# Side-chain replacements in a nanobody against a *Faecalibaculum rodentium* peptidase domain

The starting design is a 122-residue nanobody, modelled with all three complementarity-determining regions (CDRs) and part of its framework against the peptidase S24/S26A/S26B/S26C domain-containing protein of *Faecalibaculum rodentium*. Every structure and binding outcome described here is computed rather than measured.

Target sequence: MDEVRGEYYPMDSSIHADFCLRAQGDSMTGARIYDGDIIFIQSSPVVENGQIAAVAVDDEATLKYFYQYGDTVVLRPANAKYEEMTYSREDLDHLRILGRAVAFQSGL

Starting design: QVQLQESGGGLVQPGGSLRLSCSASGSGLRIYMMGWYRQALGKQRELVANITPGGTTNYIDSVKGRFTISRDNAKNMVYLQMNSLKPEDTAVYFCNALGYRTGGSGTARTYWGQGTQVTVSS

Co-folded model of the target and the binder:
Amino acid sequence: MDEVRGEYYPMDSSIHADFCLRAQGDSMTGARIYDGDIIFIQSSPVVENGQIAAVAVDDEATLKYFYQYGDTVVLRPANAKYEEMTYSREDLDHLRILGRAVAFQSGL
Amino acid sequence: QVQLQESGGGLVQPGGSLRLSCSASGSGLRIYMMGWYRQALGKQRELVANITPGGTTNYIDSVKGRFTISRDNAKNMVYLQMNSLKPEDTAVYFCNALGYRTGGSGTARTYWGQGTQVTVSS
């Protein structure tokens, strides 16, 4: 239930983002990101700890809090009923950072 | 059903140039990002460059100033101009696209080509 949908959405000119995704499910409600919200993503191969990242996991895009400690990456949902995902060095081929969330827009 | 097809790889001497091309096709395919990754023998696949629909580019440090990514949105094509090639650039180069297909669940995902070999002989 961590998937995001592709979406074309005209962006507000004040938001510096490269693409948008539509949130699906409730894994990020603790960050006030709800099902159906439009999430604006700035493309980057690097995301800092504690930021919300768009990440491809086995080629499917998802939104999670991102943490990296050396060769260990933790993807944490913002909802306590879901477990975080931990990836080690040998798992890194399964992950690609797509960018960081810079804004969201509710409704629609 | 979604297909990414690379071309333009080959054998080249150090200091030489190659231009890679990739086309993306598929029913209802909408593409956000396109890019190039490479995988050298015994190493993990690494990003080389990507480009947004609006033309914003991103490169790894080792290729900055030597490689140029570009795209043709109308044709769903992405290109990688590789100049001043070095032996450490030897790898299989993979086209990648982030996108989705209209009319279904619309799940965003990445798509990969089969790869094209680039060999820079010393």

Numbering is sequential along each chain and follows no antibody scheme. CDR3 forms backbone hydrogen bonds with target Val4, Gly6, Asp59 and Ala61, and its Leu98 lies against the target's Phe19 and Leu98. Tyr32 of CDR1 also meets target Phe19, while Thr52 of CDR2 rests on target Asp18. In the framework, Tyr37 and Trp112 contact target Arg96, and Leu47 covers target Pro45. Each round makes one replacement in the working design, the best binder so far.

## 1. Leucine in place of Thr110

With leucine in place of Thr110 in CDR3, predicted binding is greatly improved relative to the starting design. Threonine bonds to target Asp59 through both side chain and backbone. Leucine keeps only the backbone bond, but reaches target Ala56, Arg96 and Leu98, while binder Arg109 gains a salt bridge to Asp59. Covering this largely nonpolar patch probably outweighs the lost hydrogen bond. Leu110 is carried forward.

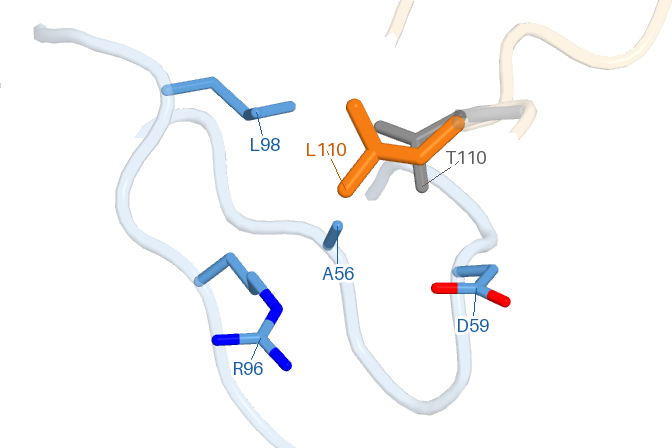
Leucine (orange) in place of Thr110 (gray), with target Ala56, Asp59, Arg96 and Leu98 in blue. These views use one predicted model apiece and draw its polar contacts as dashes; some don't hold up in repeat predictions, and the text doesn't count them.

## 2. Glutamate in place of Gly106

For the variant with glutamate in place of Gly106, predicted affinity holds steady. This CDR3 position keeps its backbone bond to target Gly6 and adds a salt bridge to target Arg5. However, binder Ser105 loses its bond to that arginine, and binder Leu110 loses contact with target Leu98. Gains and losses may cancel, and glycine stays.

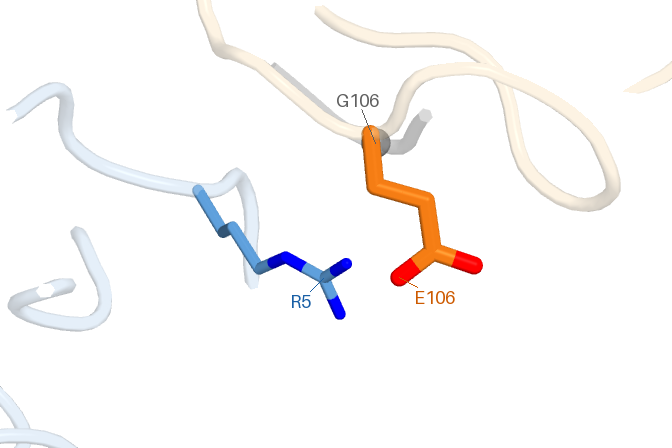
Glutamate in place of Gly106, with target Arg5.

## 3. Tyrosine in place of Thr56

Taken alone, tyrosine in place of Thr56 is predicted to make binding far weaker. In the working design this CDR2 threonine hydrogen-bonds to target Asp18, whereas tyrosine finds no lasting partner. The binder shifts, and its Tyr32 loses contact with target Phe19 and its bonds to the backbone of target Glu7 and Cys20. New contacts with target Gln24, Ser43 and Arg96 apparently do not compensate, and Thr56 is kept.

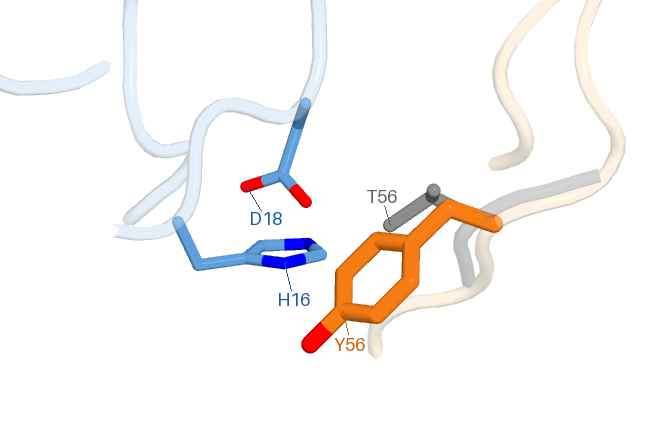
Tyrosine in place of Thr56, with target His16 and Asp18 and the old binder laid onto the new pose.

## 4. Isoleucine in place of Ala108

Isoleucine in place of Ala108 brings predicted binding down against the working design. Alanine ties the CDR3 backbone to target Val4 and Ala61. Isoleucine presses against target Arg5, Gly6, Leu21 and Ala61 but loses the Val4 bond, and binder Ser105 and Thr107 also give up contacts. Its branching close to the backbone may distort the loop, and alanine remains.

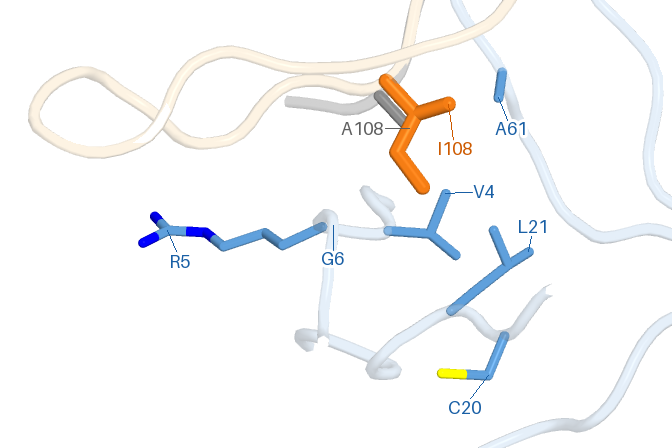
Isoleucine in place of Ala108, with target Val4, Arg5, Gly6, Cys20, Leu21 and Ala61.

## 5. Tyrosine in place of Arg109

With tyrosine in place of Arg109, modelled binding is greatly weakened. The CDR3 arginine forms salt bridges with target Asp59 and Glu60, which a neutral ring cannot reproduce. The variant has no reliable placement on the target, so lost charge pairing is only a likely explanation. Arg109 is retained.

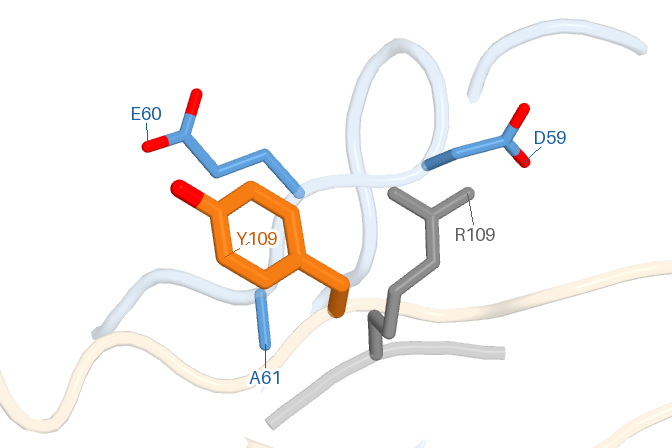
Tyrosine in place of Arg109, with target Asp59, Glu60 and Ala61.

## 6. Aspartate in place of Leu110

For aspartate in place of Leu110, computed affinity declines steeply, and no dependable binding arrangement emerges. Aspartate would withdraw the nonpolar contact with target Ala56 and Leu98 and put a negative charge beside target Asp59. The nearby target Arg96 seems unable to offset this, and leucine stays.

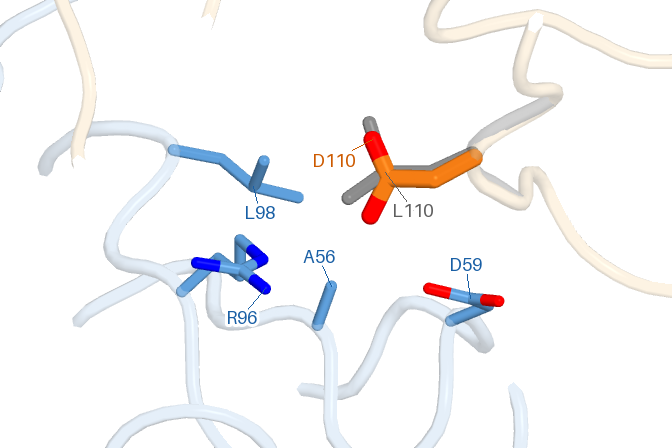
Aspartate in place of Leu110, laid onto the earlier pose, with target Ala56, Asp59, Arg96 and Leu98.

## 7. Tyrosine in place of Leu110

The variant with tyrosine in place of Leu110 is expected to bind far less tightly than the working design. Its position on the target is uncertain. The patch around target Ala56 and Leu98 that accommodates leucine may not suit a long, rigid ring with a polar tip. The replacement is dropped.

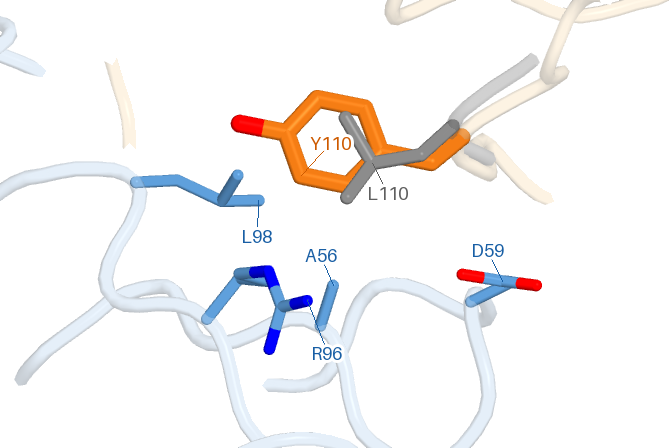
Tyrosine in place of Leu110, with target Ala56, Asp59, Arg96 and Leu98.

## 8. Glutamine in place of Gly106

Glutamine in place of Gly106 leaves predicted binding about level. The backbone bond to target Gly6 disappears, and glutamine makes no persistent contact of its own. Together with round 2, this suggests a tolerant position where neither side chain offers a net benefit. Glycine is kept.

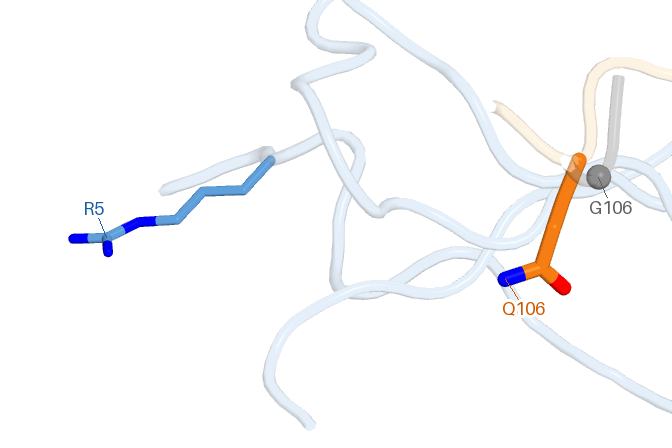
Glutamine in place of Gly106, with target Arg5.

## 9. Valine in place of Pro53

With valine in place of Pro53, predicted binding is improved relative to the working design. Proline only grazes target Asp18 and valine has no stable contact, so the contacts do not explain the gain. Removing proline's backbone constraint may let CDR2 settle more favorably. Val53 joins Leu110 in the working design.

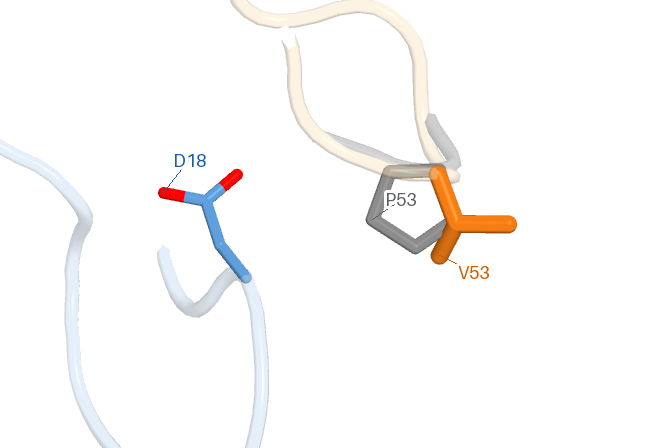
Valine in place of Pro53, with target Asp18.

## 10. Lysine in place of Arg30

For lysine in place of Arg30, modelled affinity hardly moves. The CDR1 arginine brushes target Tyr8, and lysine keeps the positive charge without holding that contact. The position appears peripheral, and arginine remains.

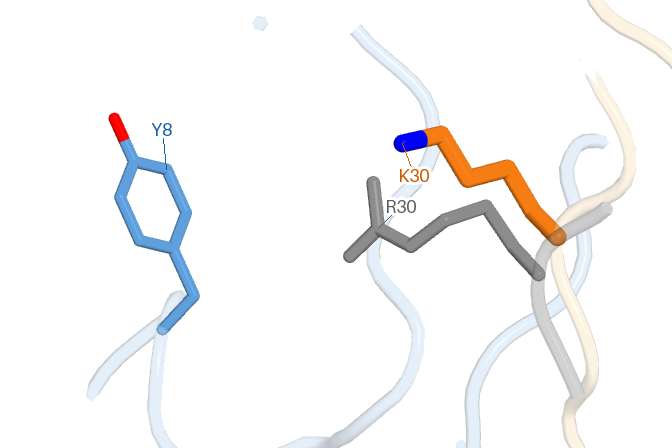
Lysine in place of Arg30, with target Tyr8.

## 11. Alanine in place of Leu110

On its own, alanine in place of Leu110 is predicted to loosen binding severely, and the complex cannot be modelled with confidence. A methyl group is probably too short to span target Ala56, Arg96 and Leu98, which suggests that nonpolar character needs sufficient reach here. Leucine is retained.

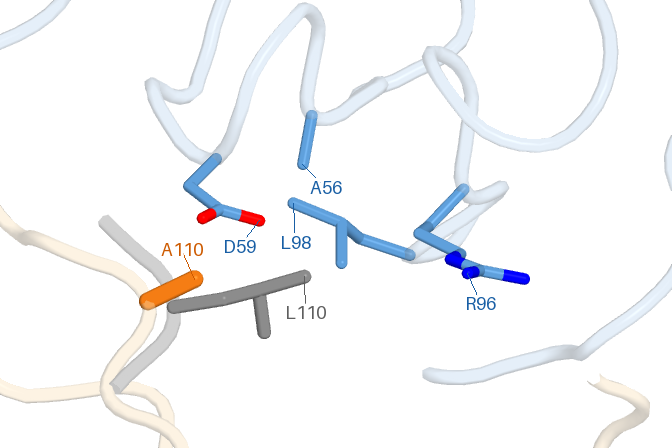
Alanine in place of Leu110, laid onto the earlier pose, with target Ala56, Asp59, Arg96 and Leu98.

## 12. Tyrosine in place of Ala108

Tyrosine in place of Ala108 keeps computed binding roughly flat. The ring reaches target Leu21, Arg22 and Gln24 and bonds to the Arg22 backbone, while the link to target Ala61 survives and that to Val4 does not. Binder Met33 and Arg45 gain contacts, but binder Tyr32 loses its bonds to target Glu7 and Cys20. The interface seems to trade one set of contacts for another, and alanine stays.

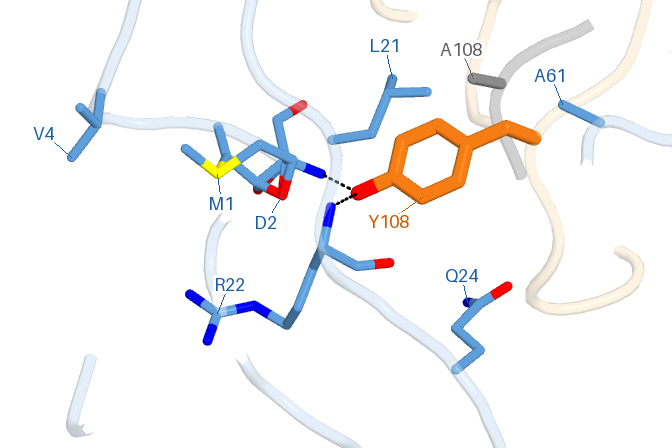
Tyrosine in place of Ala108, with target residues including Val4, Leu21, Arg22, Gln24 and Ala61.

## 13. Glycine in place of Ser105

With glycine in place of Ser105, predicted binding is essentially unchanged. The backbone hydrogen bond from this CDR3 position to target Arg5 persists, which may explain why the side chain is dispensable. Binder Thr107 loses contact with target Glu60 at no evident cost. The working design keeps serine.

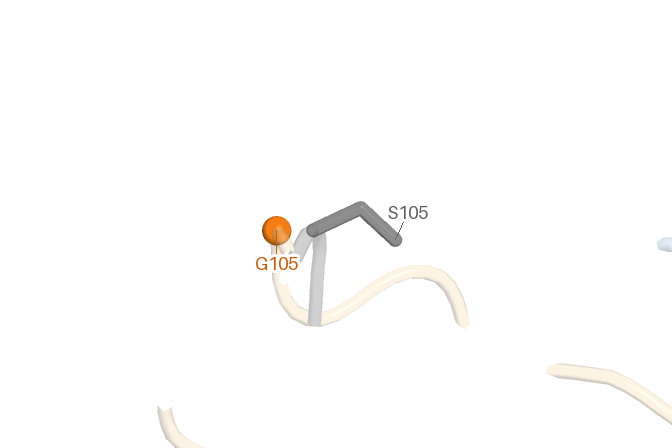
Glycine in place of Ser105, with no target residue near enough to be drawn.

## 14. Phenylalanine in place of Tyr100

For phenylalanine in place of Tyr100, expected affinity holds steady. Either ring at this CDR3 position lies against target Gly6 and Glu7, so the hydroxyl appears to add little. Tyrosine remains.

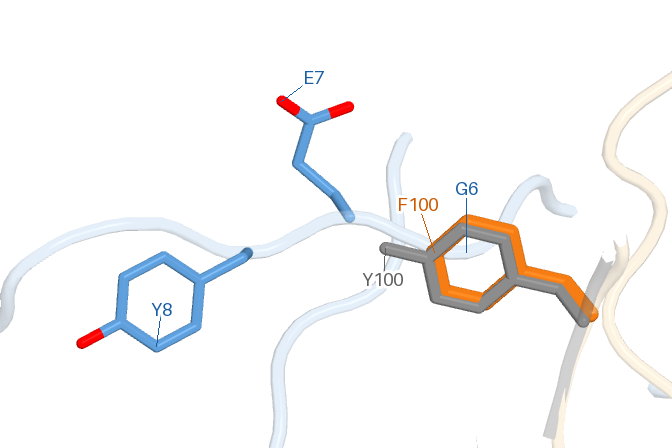
Phenylalanine in place of Tyr100, with target Gly6, Glu7 and Tyr8.

## 15. Arginine in place of Leu110

The variant with arginine in place of Leu110 is predicted to bind much less tightly, and it adopts no trustworthy pose. Although arginine could in principle pair with target Asp59, it would bring charge onto leucine's nonpolar patch and close to target Arg96. Leucine stays.

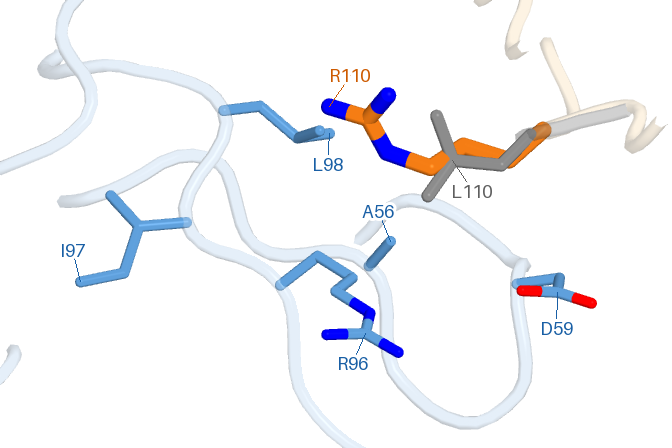
Arginine in place of Leu110, laid onto the earlier pose, with target Ala56, Asp59, Arg96, Ile97 and Leu98.

## 16. Serine in place of Tyr100

Serine in place of Tyr100 leaves modelled binding about level with the working design. The ring's contacts with target Gly6 and Glu7 vanish and the binder shifts. Its Tyr32 loses the bonds to target Glu7 and Cys20, while its Thr107 gains one to target Gln24. Even the ring thus seems dispensable, perhaps because the binder can resettle. Serine is not adopted.

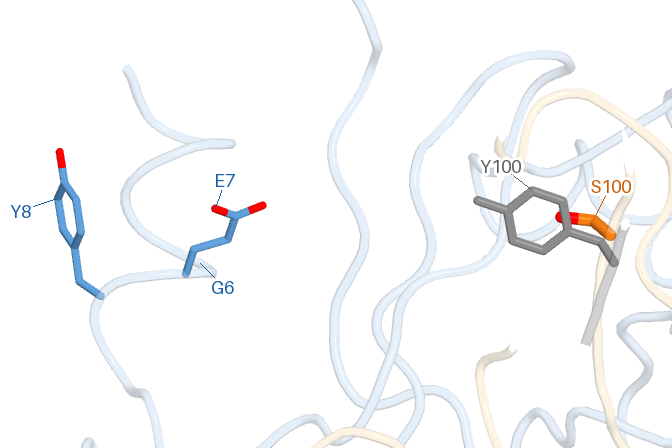
Serine in place of Tyr100, with target Gly6, Glu7 and Tyr8.

## 17. Glutamate in place of Leu98

With glutamate in place of the binder's Leu98, predicted binding is sharply weakened, and no convincing complex forms. This CDR3 leucine sits against the target's Phe19 and Leu98, where burying a carboxylate would probably be costly. Leucine is kept.

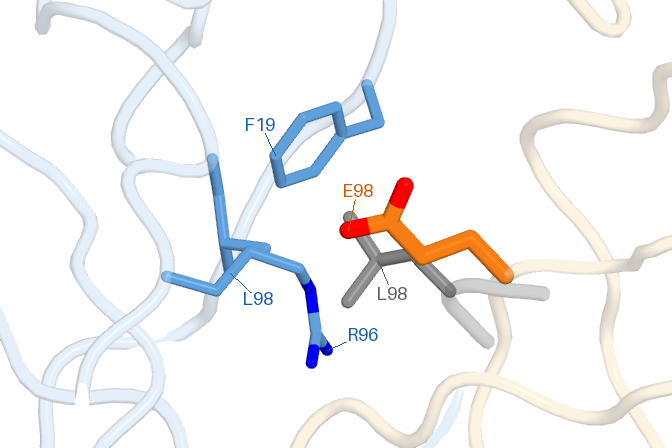
Glutamate in place of binder Leu98, with target Phe19, Arg96 and Leu98.

## 18. Aspartate in place of Thr52

For aspartate in place of Thr52, computed affinity falls a long way. Where threonine rests against target Asp18, aspartate sets one negative charge near another. Binder Thr56 loses its bond to Asp18 and binder Asn58 leaves target Pro45, although binder Met33 gains contact with target Phe19 and Ser43. Repulsion plausibly unsettles CDR2, and Thr52 remains.

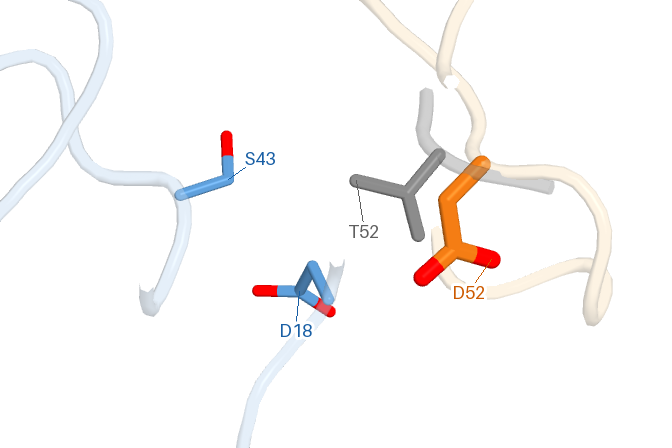
Aspartate in place of Thr52, with target Asp18 and Ser43.

## 19. Tyrosine in place of Thr56, alongside Val53

Tyrosine in place of Thr56, now in a design carrying Val53, is predicted to make binding less tight. Threonine's hydrogen bond and close fit with target Asp18 give way to glancing contact with target Asp18 and Ser43. As in round 3, the small polar side chain seems to suit this site better, and it is retained.

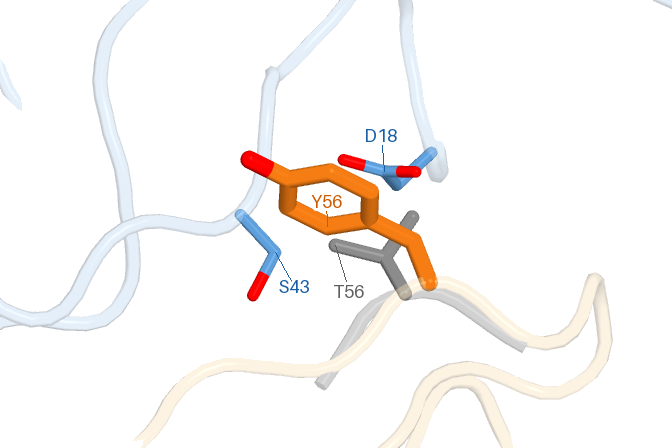
Tyrosine in place of Thr56, with target Asp18 and Ser43.

## The resulting design and what the target favors

The best design carries leucine in place of Thr110 and valine in place of Pro53. It is predicted to bind far better than the starting design, and its interface is modelled with confidence.

Final design: QVQLQESGGGLVQPGGSLRLSCSASGSGLRIYMMGWYRQALGKQRELVANITVGGTTNYIDSVKGRFTISRDNAKNMVYLQMNSLKPEDTAVYFCNALGYRTGGSGTARLYWGQGTQVTVSS

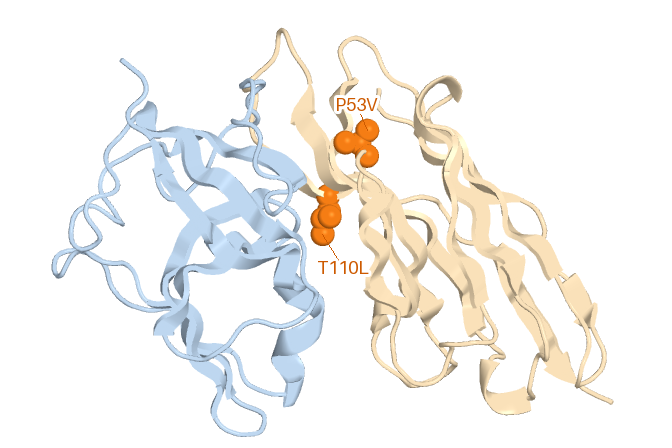
The final complex, with the target in pale blue, the binder in pale orange and the replaced side chains, Val53 and Leu110, as orange spheres.

The predictions favor a binder whose CDR3 combines backbone hydrogen bonds with well-fitted hydrophobic side chains. Leucines at binder positions 98 and 110 cover the surface around target Phe19, Ala56 and Leu98. Position 110 is especially selective, with leucine far ahead of the smaller, aromatic and charged alternatives tried. Beside it, position 109 favors arginine, facing the target's acidic Asp59 and Glu60. In CDR2, small neutral threonines at 52 and 56 suit target Asp18, and valine is preferred to proline at 53, perhaps for conformational reasons.

Binder positions 30, 100, 105 and 106 tolerate the replacements tried, and extra contacts from larger residues at 108 bring no predicted gain. The changes to avoid are negative charge at binder positions 52, 98 and 110, loss of leucine's fit at 110, isoleucine at 108, and a bulky tyrosine at 56 or 109.